Researcher: The target is the bacterial small ribosomal subunit protein uS17: MSPEPKASTTNTPAAPRTRRKTEIGVVASDKMDKTRRIVVERLVPHPKYGKMMKRRTVCHAHDEANETHVGDTVEIMETRPLSKLKRWRIVRIVRKGAQQALAGEGQPNAQG

The starting minibinder is: SYEEMLIEMLYDMIDRAENAHDLQGLYRVRRYIREYIRRKGRVSDDIRDALVFVNVKIQPLEEMLAAEAAHQ

Modeller: Every structure and binding outcome discussed here is a computed prediction, not a measurement.

Researcher: In the starting binder, our template, Arg30 on helix 2 grazes target Asn109, and Gln59 on helix 3 grazes target Ala98. Would R30Q/Q59Y bind any differently?

Modeller: Yes, it is predicted to bind more weakly. It has no reliable placement on the target, so contacts cannot explain the loss or assign it to either mutation.

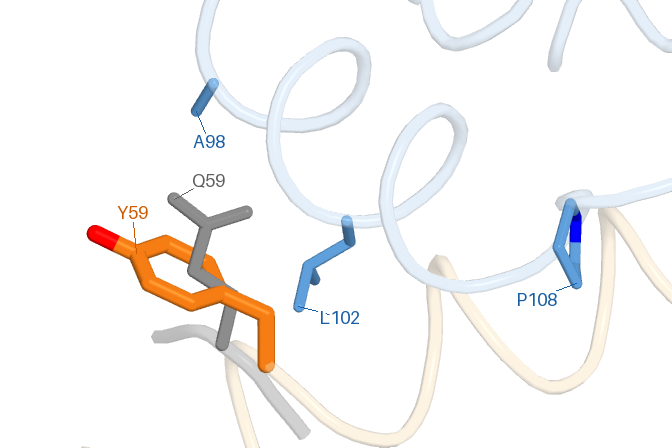
Q59Y is shown with the old side chain gray, the new one orange, and target Ala98, Leu102 and Pro108 blue. These views use one predicted model apiece and draw its polar contacts as dashes; a bond that most other predictions lack is treated as absent in the text.

Researcher: Y27R/Q59R replaces that same glutamine and the binder's Tyr27, which rests against target Gln111 from helix 2. Keep, cut, or indifferent?

Modeller: Indifferent; predicted binding is flat, so the template stays. Arg27 finds no lasting partner, while Arg59 lies against target Ala98 but near the similarly charged Arg95. The tyrosine's contact seems dispensable, unless the effects cancel.

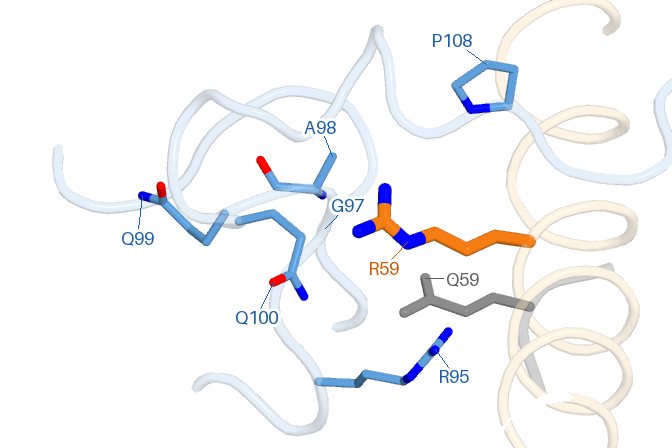
Q59R is shown with target residues including Arg95 and Ala98.

Researcher: Does Q59A alone, trimming the side chain that brushes target Ala98, loosen the binder's hold?

Modeller: No, the modelled hold is unaffected. Ala59 makes no persistent contact, suggesting the glutamine contributes little.

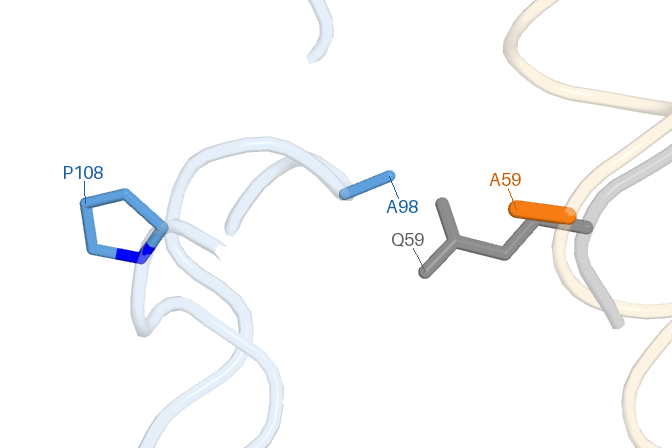
Q59A is shown with target Ala98 and Pro108.

Researcher: Binder Asp15 on helix 1 forms a salt bridge with target Arg56, touches Lys54 and sits near Glu41. Binder Val52 on helix 3 nestles against target Ala28 and Val70. Can I order D15M/V52L without losing binding?

Modeller: No, binding likely drops sharply, and no dependable pose emerges. Methionine cannot form the salt bridge, and leucine may crowd a spot suited to valine. Either could be responsible.

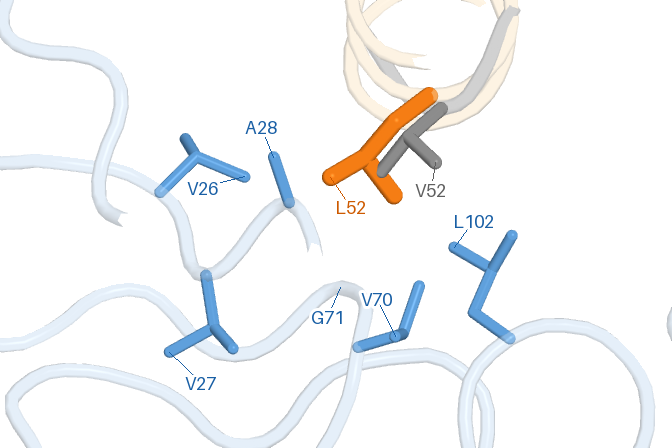
V52L is laid onto the template's pose near target Val26, Ala28 and Val70.

Researcher: Binder Tyr11 on helix 1 leans on target Arg56, and binder Phe53 on helix 3 covers target Val39, Glu41 and Arg56. Would Y11E/F53W change binding?

Modeller: Yes, predicted binding is weaker, with an uncertain pose. Losing the tyrosine ring or accommodating the larger tryptophan could each be costly.

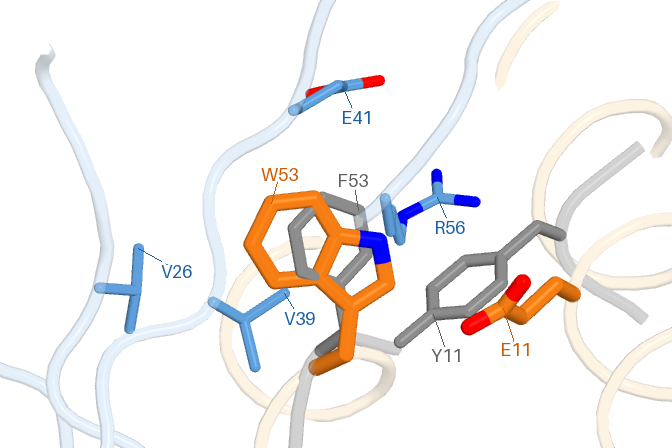
Y11E/F53W is shown with target Val26, Val39, Glu41 and Arg56.

Researcher: Binder Asp49 on helix 3 pairs with target Arg37 and touches Ala28 and Val39. What is your call on D49V?

Modeller: Indifferent; computed binding is level. The binder shifts, Val49 retains only target Ala28, and binder Phe53 reaches target Val26. That nonpolar packing may offset the lost salt bridge.

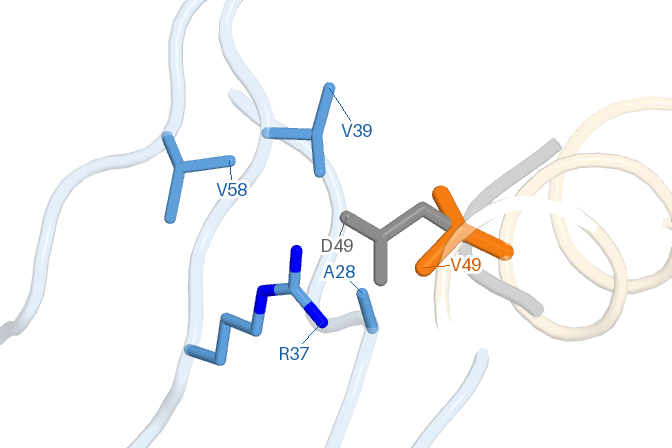
D49V is shown with target Ala28, Arg37, Val39 and Val58.

Researcher: Y11K/R16E replaces the tyrosine against target Arg56 and the binder's Arg16, a helix 1 residue with no stable target contact. Does it reduce the hold?

Modeller: Yes, the predicted hold is greatly reduced, and the binder has no trustworthy placement. Lysine may repel target Arg56, though this design cannot separate the mutations.

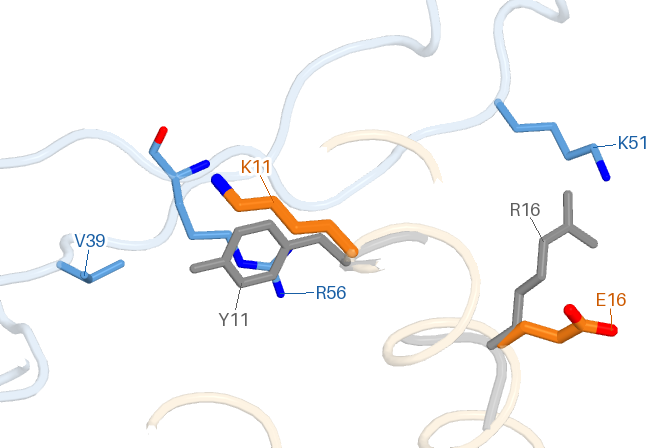
Y11K/R16E is laid onto the template's pose with target Val39, Lys51 and Arg56.

Researcher: Can I safely order Q59V, at the binder's light contact with target Ala98?

Modeller: Yes, binding is expected to hold steady. The pose moves, but valine also just skims that alanine, as befits a peripheral position. The template is still the starting sequence.

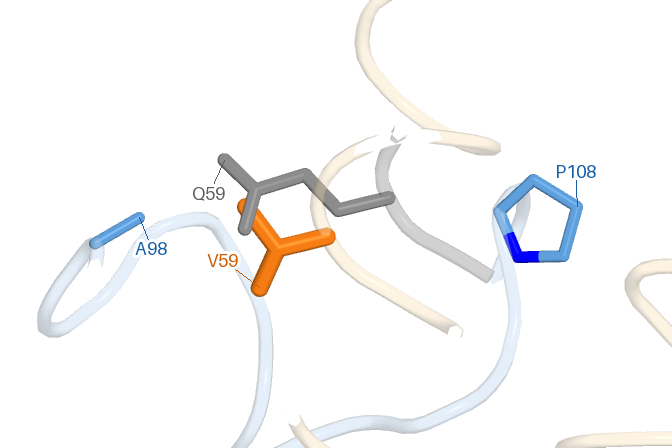
Q59V is shown with target Ala98 and Pro108.

Researcher: Would Y11K by itself, removing the ring from target Arg56, bind differently from the template?

Modeller: Yes, far more weakly in the prediction, with no credible pose, so this mutation is damaging even without R16E. An aromatic ring can lie against arginine's flat charged group, whereas lysine probably gives up that packing and adds repulsion.

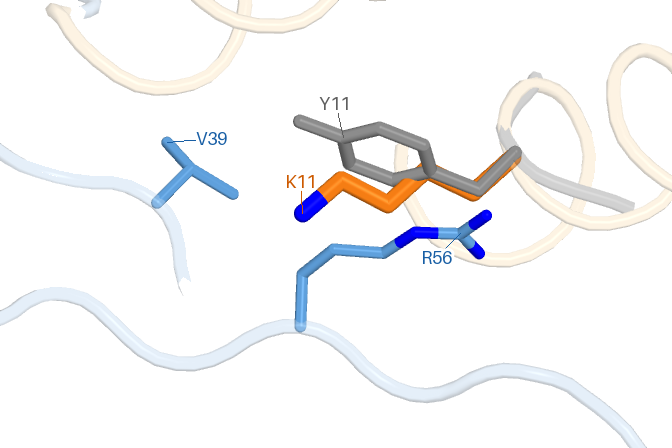
Y11K is laid onto the template's pose beside target Val39 and Arg56.

Researcher: Binder Ile7 on helix 1 has no consistent contact with the target. Give me a call on I7V: keep, cut, or indifferent?

Modeller: Keep; predicted binding improves, and this becomes the template. Val7 also stays off the target, but binder Gln59 gains a hydrogen bond to the backbone of target Ala98. The smaller side chain might adjust how the helices settle, though its contacts offer no direct explanation.

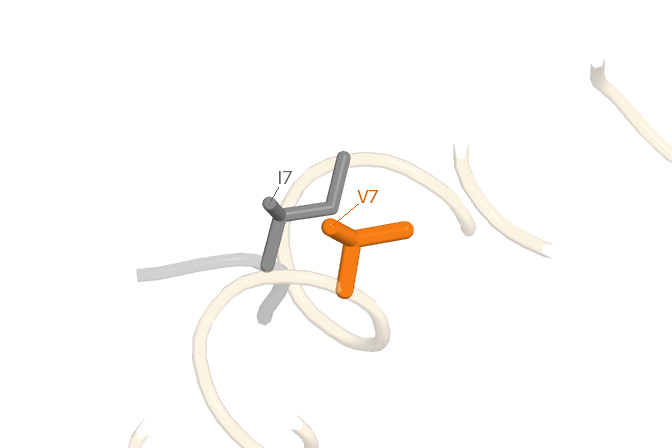
I7V is shown with no target residue close enough to draw.

Researcher: Binder Asp15 now forms salt bridges with target Lys54 and Arg56, still near Glu41. Does D15P weaken the hold?

Modeller: Yes, the modelled hold is much weaker, and the pose is unresolved. Proline removes the charge and lacks the backbone hydrogen a helix needs, so it may also distort helix 1.

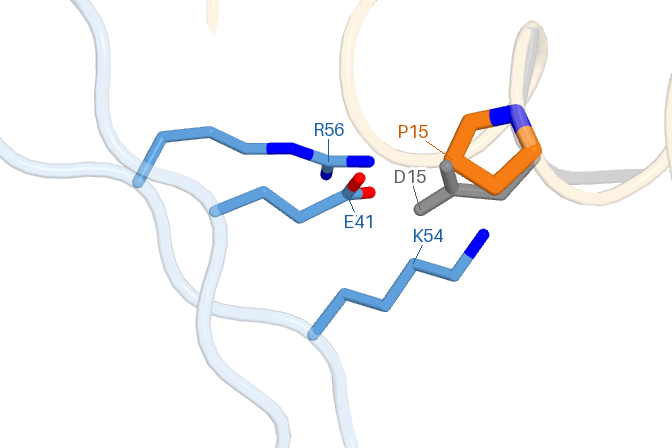
D15P is laid onto the template's pose with target Glu41, Lys54 and Arg56.

Researcher: Y11R/L51I changes the tyrosine on target Arg56 and binder Leu51, which has no regular target partner on helix 3. Can I order it without worry?

Modeller: No, binding is expected to fall steeply, with no reliable pose. As with lysine, a positive charge replacing the ring is the likely culprit, although L51I may contribute.

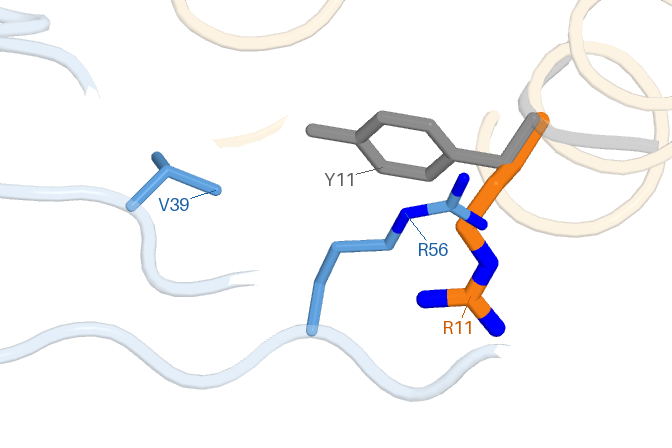
Y11R is laid onto the template's pose beside target Val39 and Arg56.

Researcher: On binder helix 3, Asp45 touches target Arg37, and Val52 sits against target Ala28 and Val70. Would D45F/V52L alter binding?

Modeller: Yes, computed binding is far weaker, and the placement is doubtful. Both designs containing V52L fare very poorly, which suggests limited room there, but neither isolates it. Losing an acid beside target Arg37 could also matter.

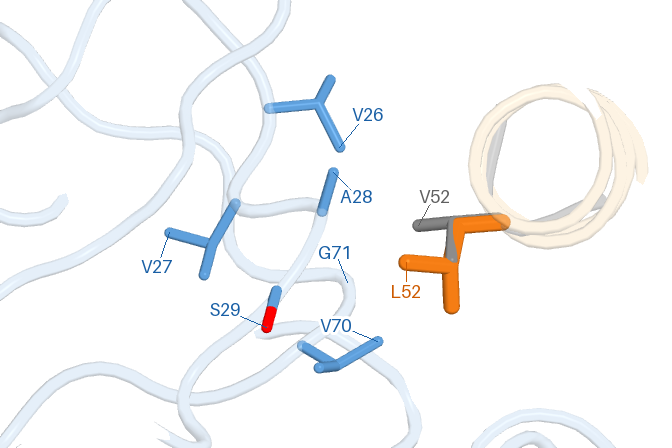
V52L is laid onto the template's pose near target Ala28, Ser29 and Val70.

Researcher: Binder Arg48 on helix 3 brushes target Ala110 and Gly112, while binder Gln59 has its hydrogen bond to target Ala98. Is R48N/Q59A a keep, a cut, or indifferent?

Modeller: Indifferent; predicted binding is flat, and neither mutation is carried forward from this design. The binder repositions, and neither new residue maintains a target contact, so that hydrogen bond appears inessential.

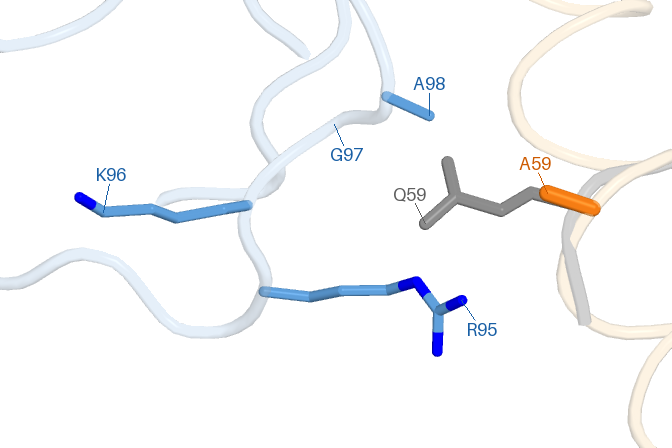
Q59A is shown with target Arg95, Lys96, Gly97 and Ala98.

Researcher: R48N/A50V removes the same light contacts with the target's tail and enlarges binder Ala50, a helix 3 residue without a steady target partner. Does it reduce the hold?

Modeller: No, the predicted hold becomes firmer, and both mutations join I7V in the template. Neither new residue engages the target consistently. The pose shifts, and binder Gln59 loses its hydrogen bond. Valine might improve packing within the binder, but A50V is not isolated, and the contacts leave the gain unexplained.

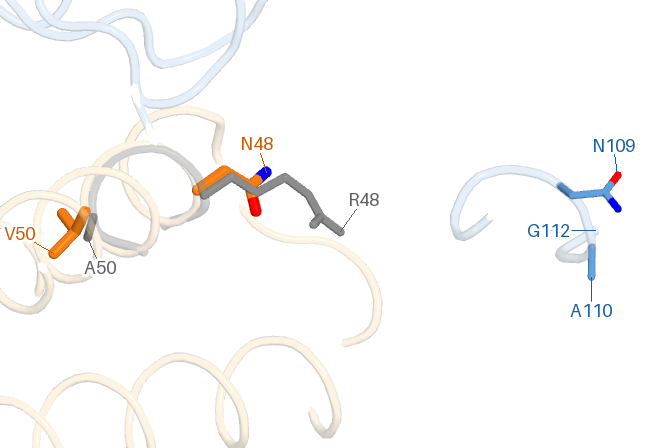
R48N/A50V is shown with target Asn109, Ala110 and Gly112.

Researcher: Binder Asp15 still pairs with target Lys54 and Arg56. Can I order D15L without sacrificing binding?

Modeller: No, predicted binding drops heavily, leaving no convincing pose. Leucine suits a helix, so the simplest reading across leucine, proline and methionine is that this basic patch needs the negative charge.

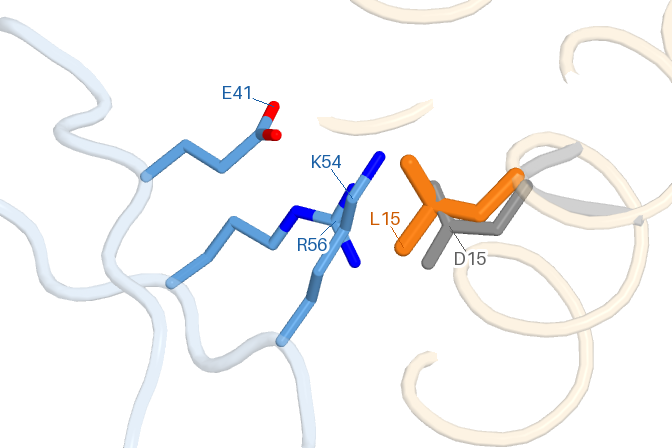
D15L is laid onto the template's pose with target Glu41, Lys54 and Arg56.

Researcher: In this template, binder Phe53 rests on target Glu41 and Arg56. Would F53M bind any differently?

Modeller: Yes, it is predicted to bind more strongly, and it becomes the template. In a shifted pose, Met53 meets target Val26, Val39 and Glu41. Its flexible chain may fit those strand valines better than a rigid ring, even though binder Lys57 now approaches the like charge of target Arg56.

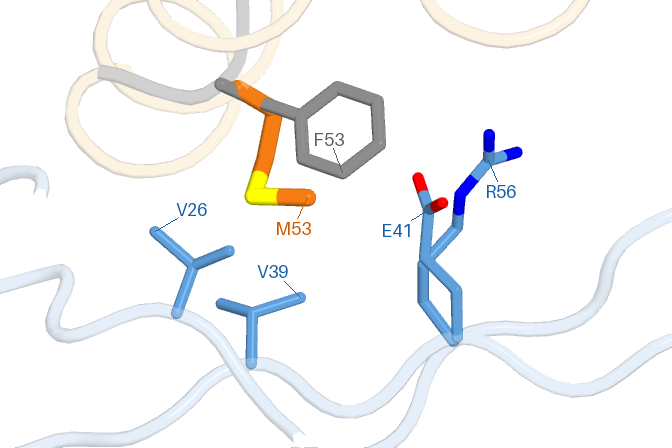
F53M is shown with target Val26, Val39, Glu41 and Arg56.

Researcher: Binder Val7 still makes no lasting target contact. What is the call on V7A?

Modeller: Indifferent; modelled binding is about the same, so valine stays. Alanine does not engage the target either, and the position seems to accept either small side chain.

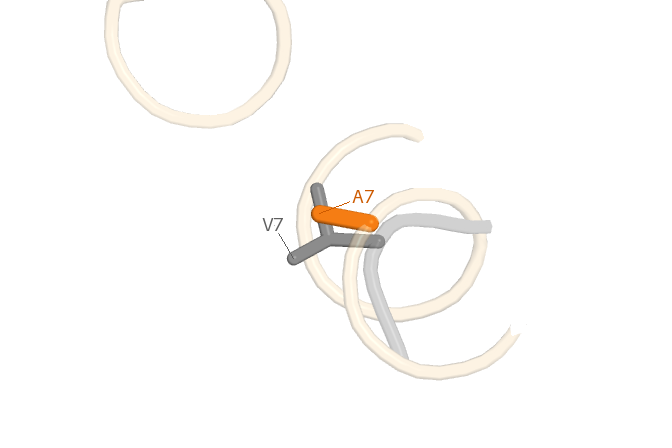
V7A is shown with no target residue within drawing range.

Researcher: Binder Tyr11 lies against target Arg56, and binder Asp45 now both touches target Arg37 and forms a salt bridge with it. Does Y11D/D45I loosen the hold?

Modeller: Yes, the predicted hold is reduced. The pose moves and Asp11 pairs with target Arg56, while binder Asp15 trades that partner for target Lys54. Ile45 still touches target Arg37 but cannot pair with its charge; binder Asp46 also loses its bridge to that arginine, and binder Asp49 its packing there. The new bridges apparently fail to repay these losses, though neither mutation can take the blame alone.

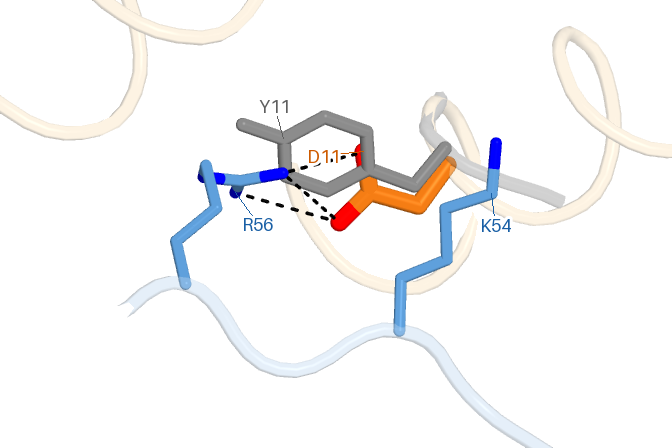
Y11D is shown with the old binder laid onto the new pose, beside target Lys54 and Arg56.

Researcher: Which design is best overall?

Modeller: I7V/R48N/A50V/F53M is predicted to bind far better than the start, with a confidently modelled interface: SYEEMLVEMLYDMIDRAENAHDLQGLYRVRRYIREYIRRKGRVSDDINDVLVMVNVKIQPLEEMLAAEAAHQ

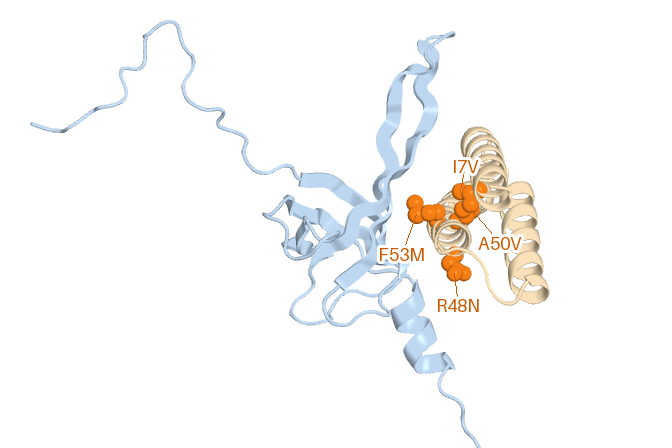
The final complex shows the target in pale blue and the binder in pale orange, with side chains that differ from the start as orange spheres.

Researcher: What does this target want from a binder?

Modeller: The predictions favor a nonpolar centre on helix 3, flanked by complementary charges. Binder Val52 fits against target Ala28 and Val70, binder Val56 against target Val26 and Gly71, and a flexible Met53 across target Val26, Val39 and Glu41. Around them, binder Asp45, Asp46 and Asp49 pair with target Arg37, binder Lys57 with target Glu41, and binder Glu63 with target Arg95. Not every bridge looks essential, since the starting design tolerates D49V.

On helix 1, they favor the aromatic Tyr11 against target Arg56, with the acidic Asp15 and Glu18 facing target Arg56 and Lys54. The roles of binder positions 18, 46, 56, 57 and 63 rest on modelled contacts alone. Away from the main contacts, they favor a small residue at binder position 7 and Asn48 together with Val50, while position 59 accepts several side chains.

They argue against a charge in place of binder Tyr11, especially a positive one, and against removing the acid at binder position 15. Enlarging binder Val52 also looks risky, though that evidence comes only from paired mutations.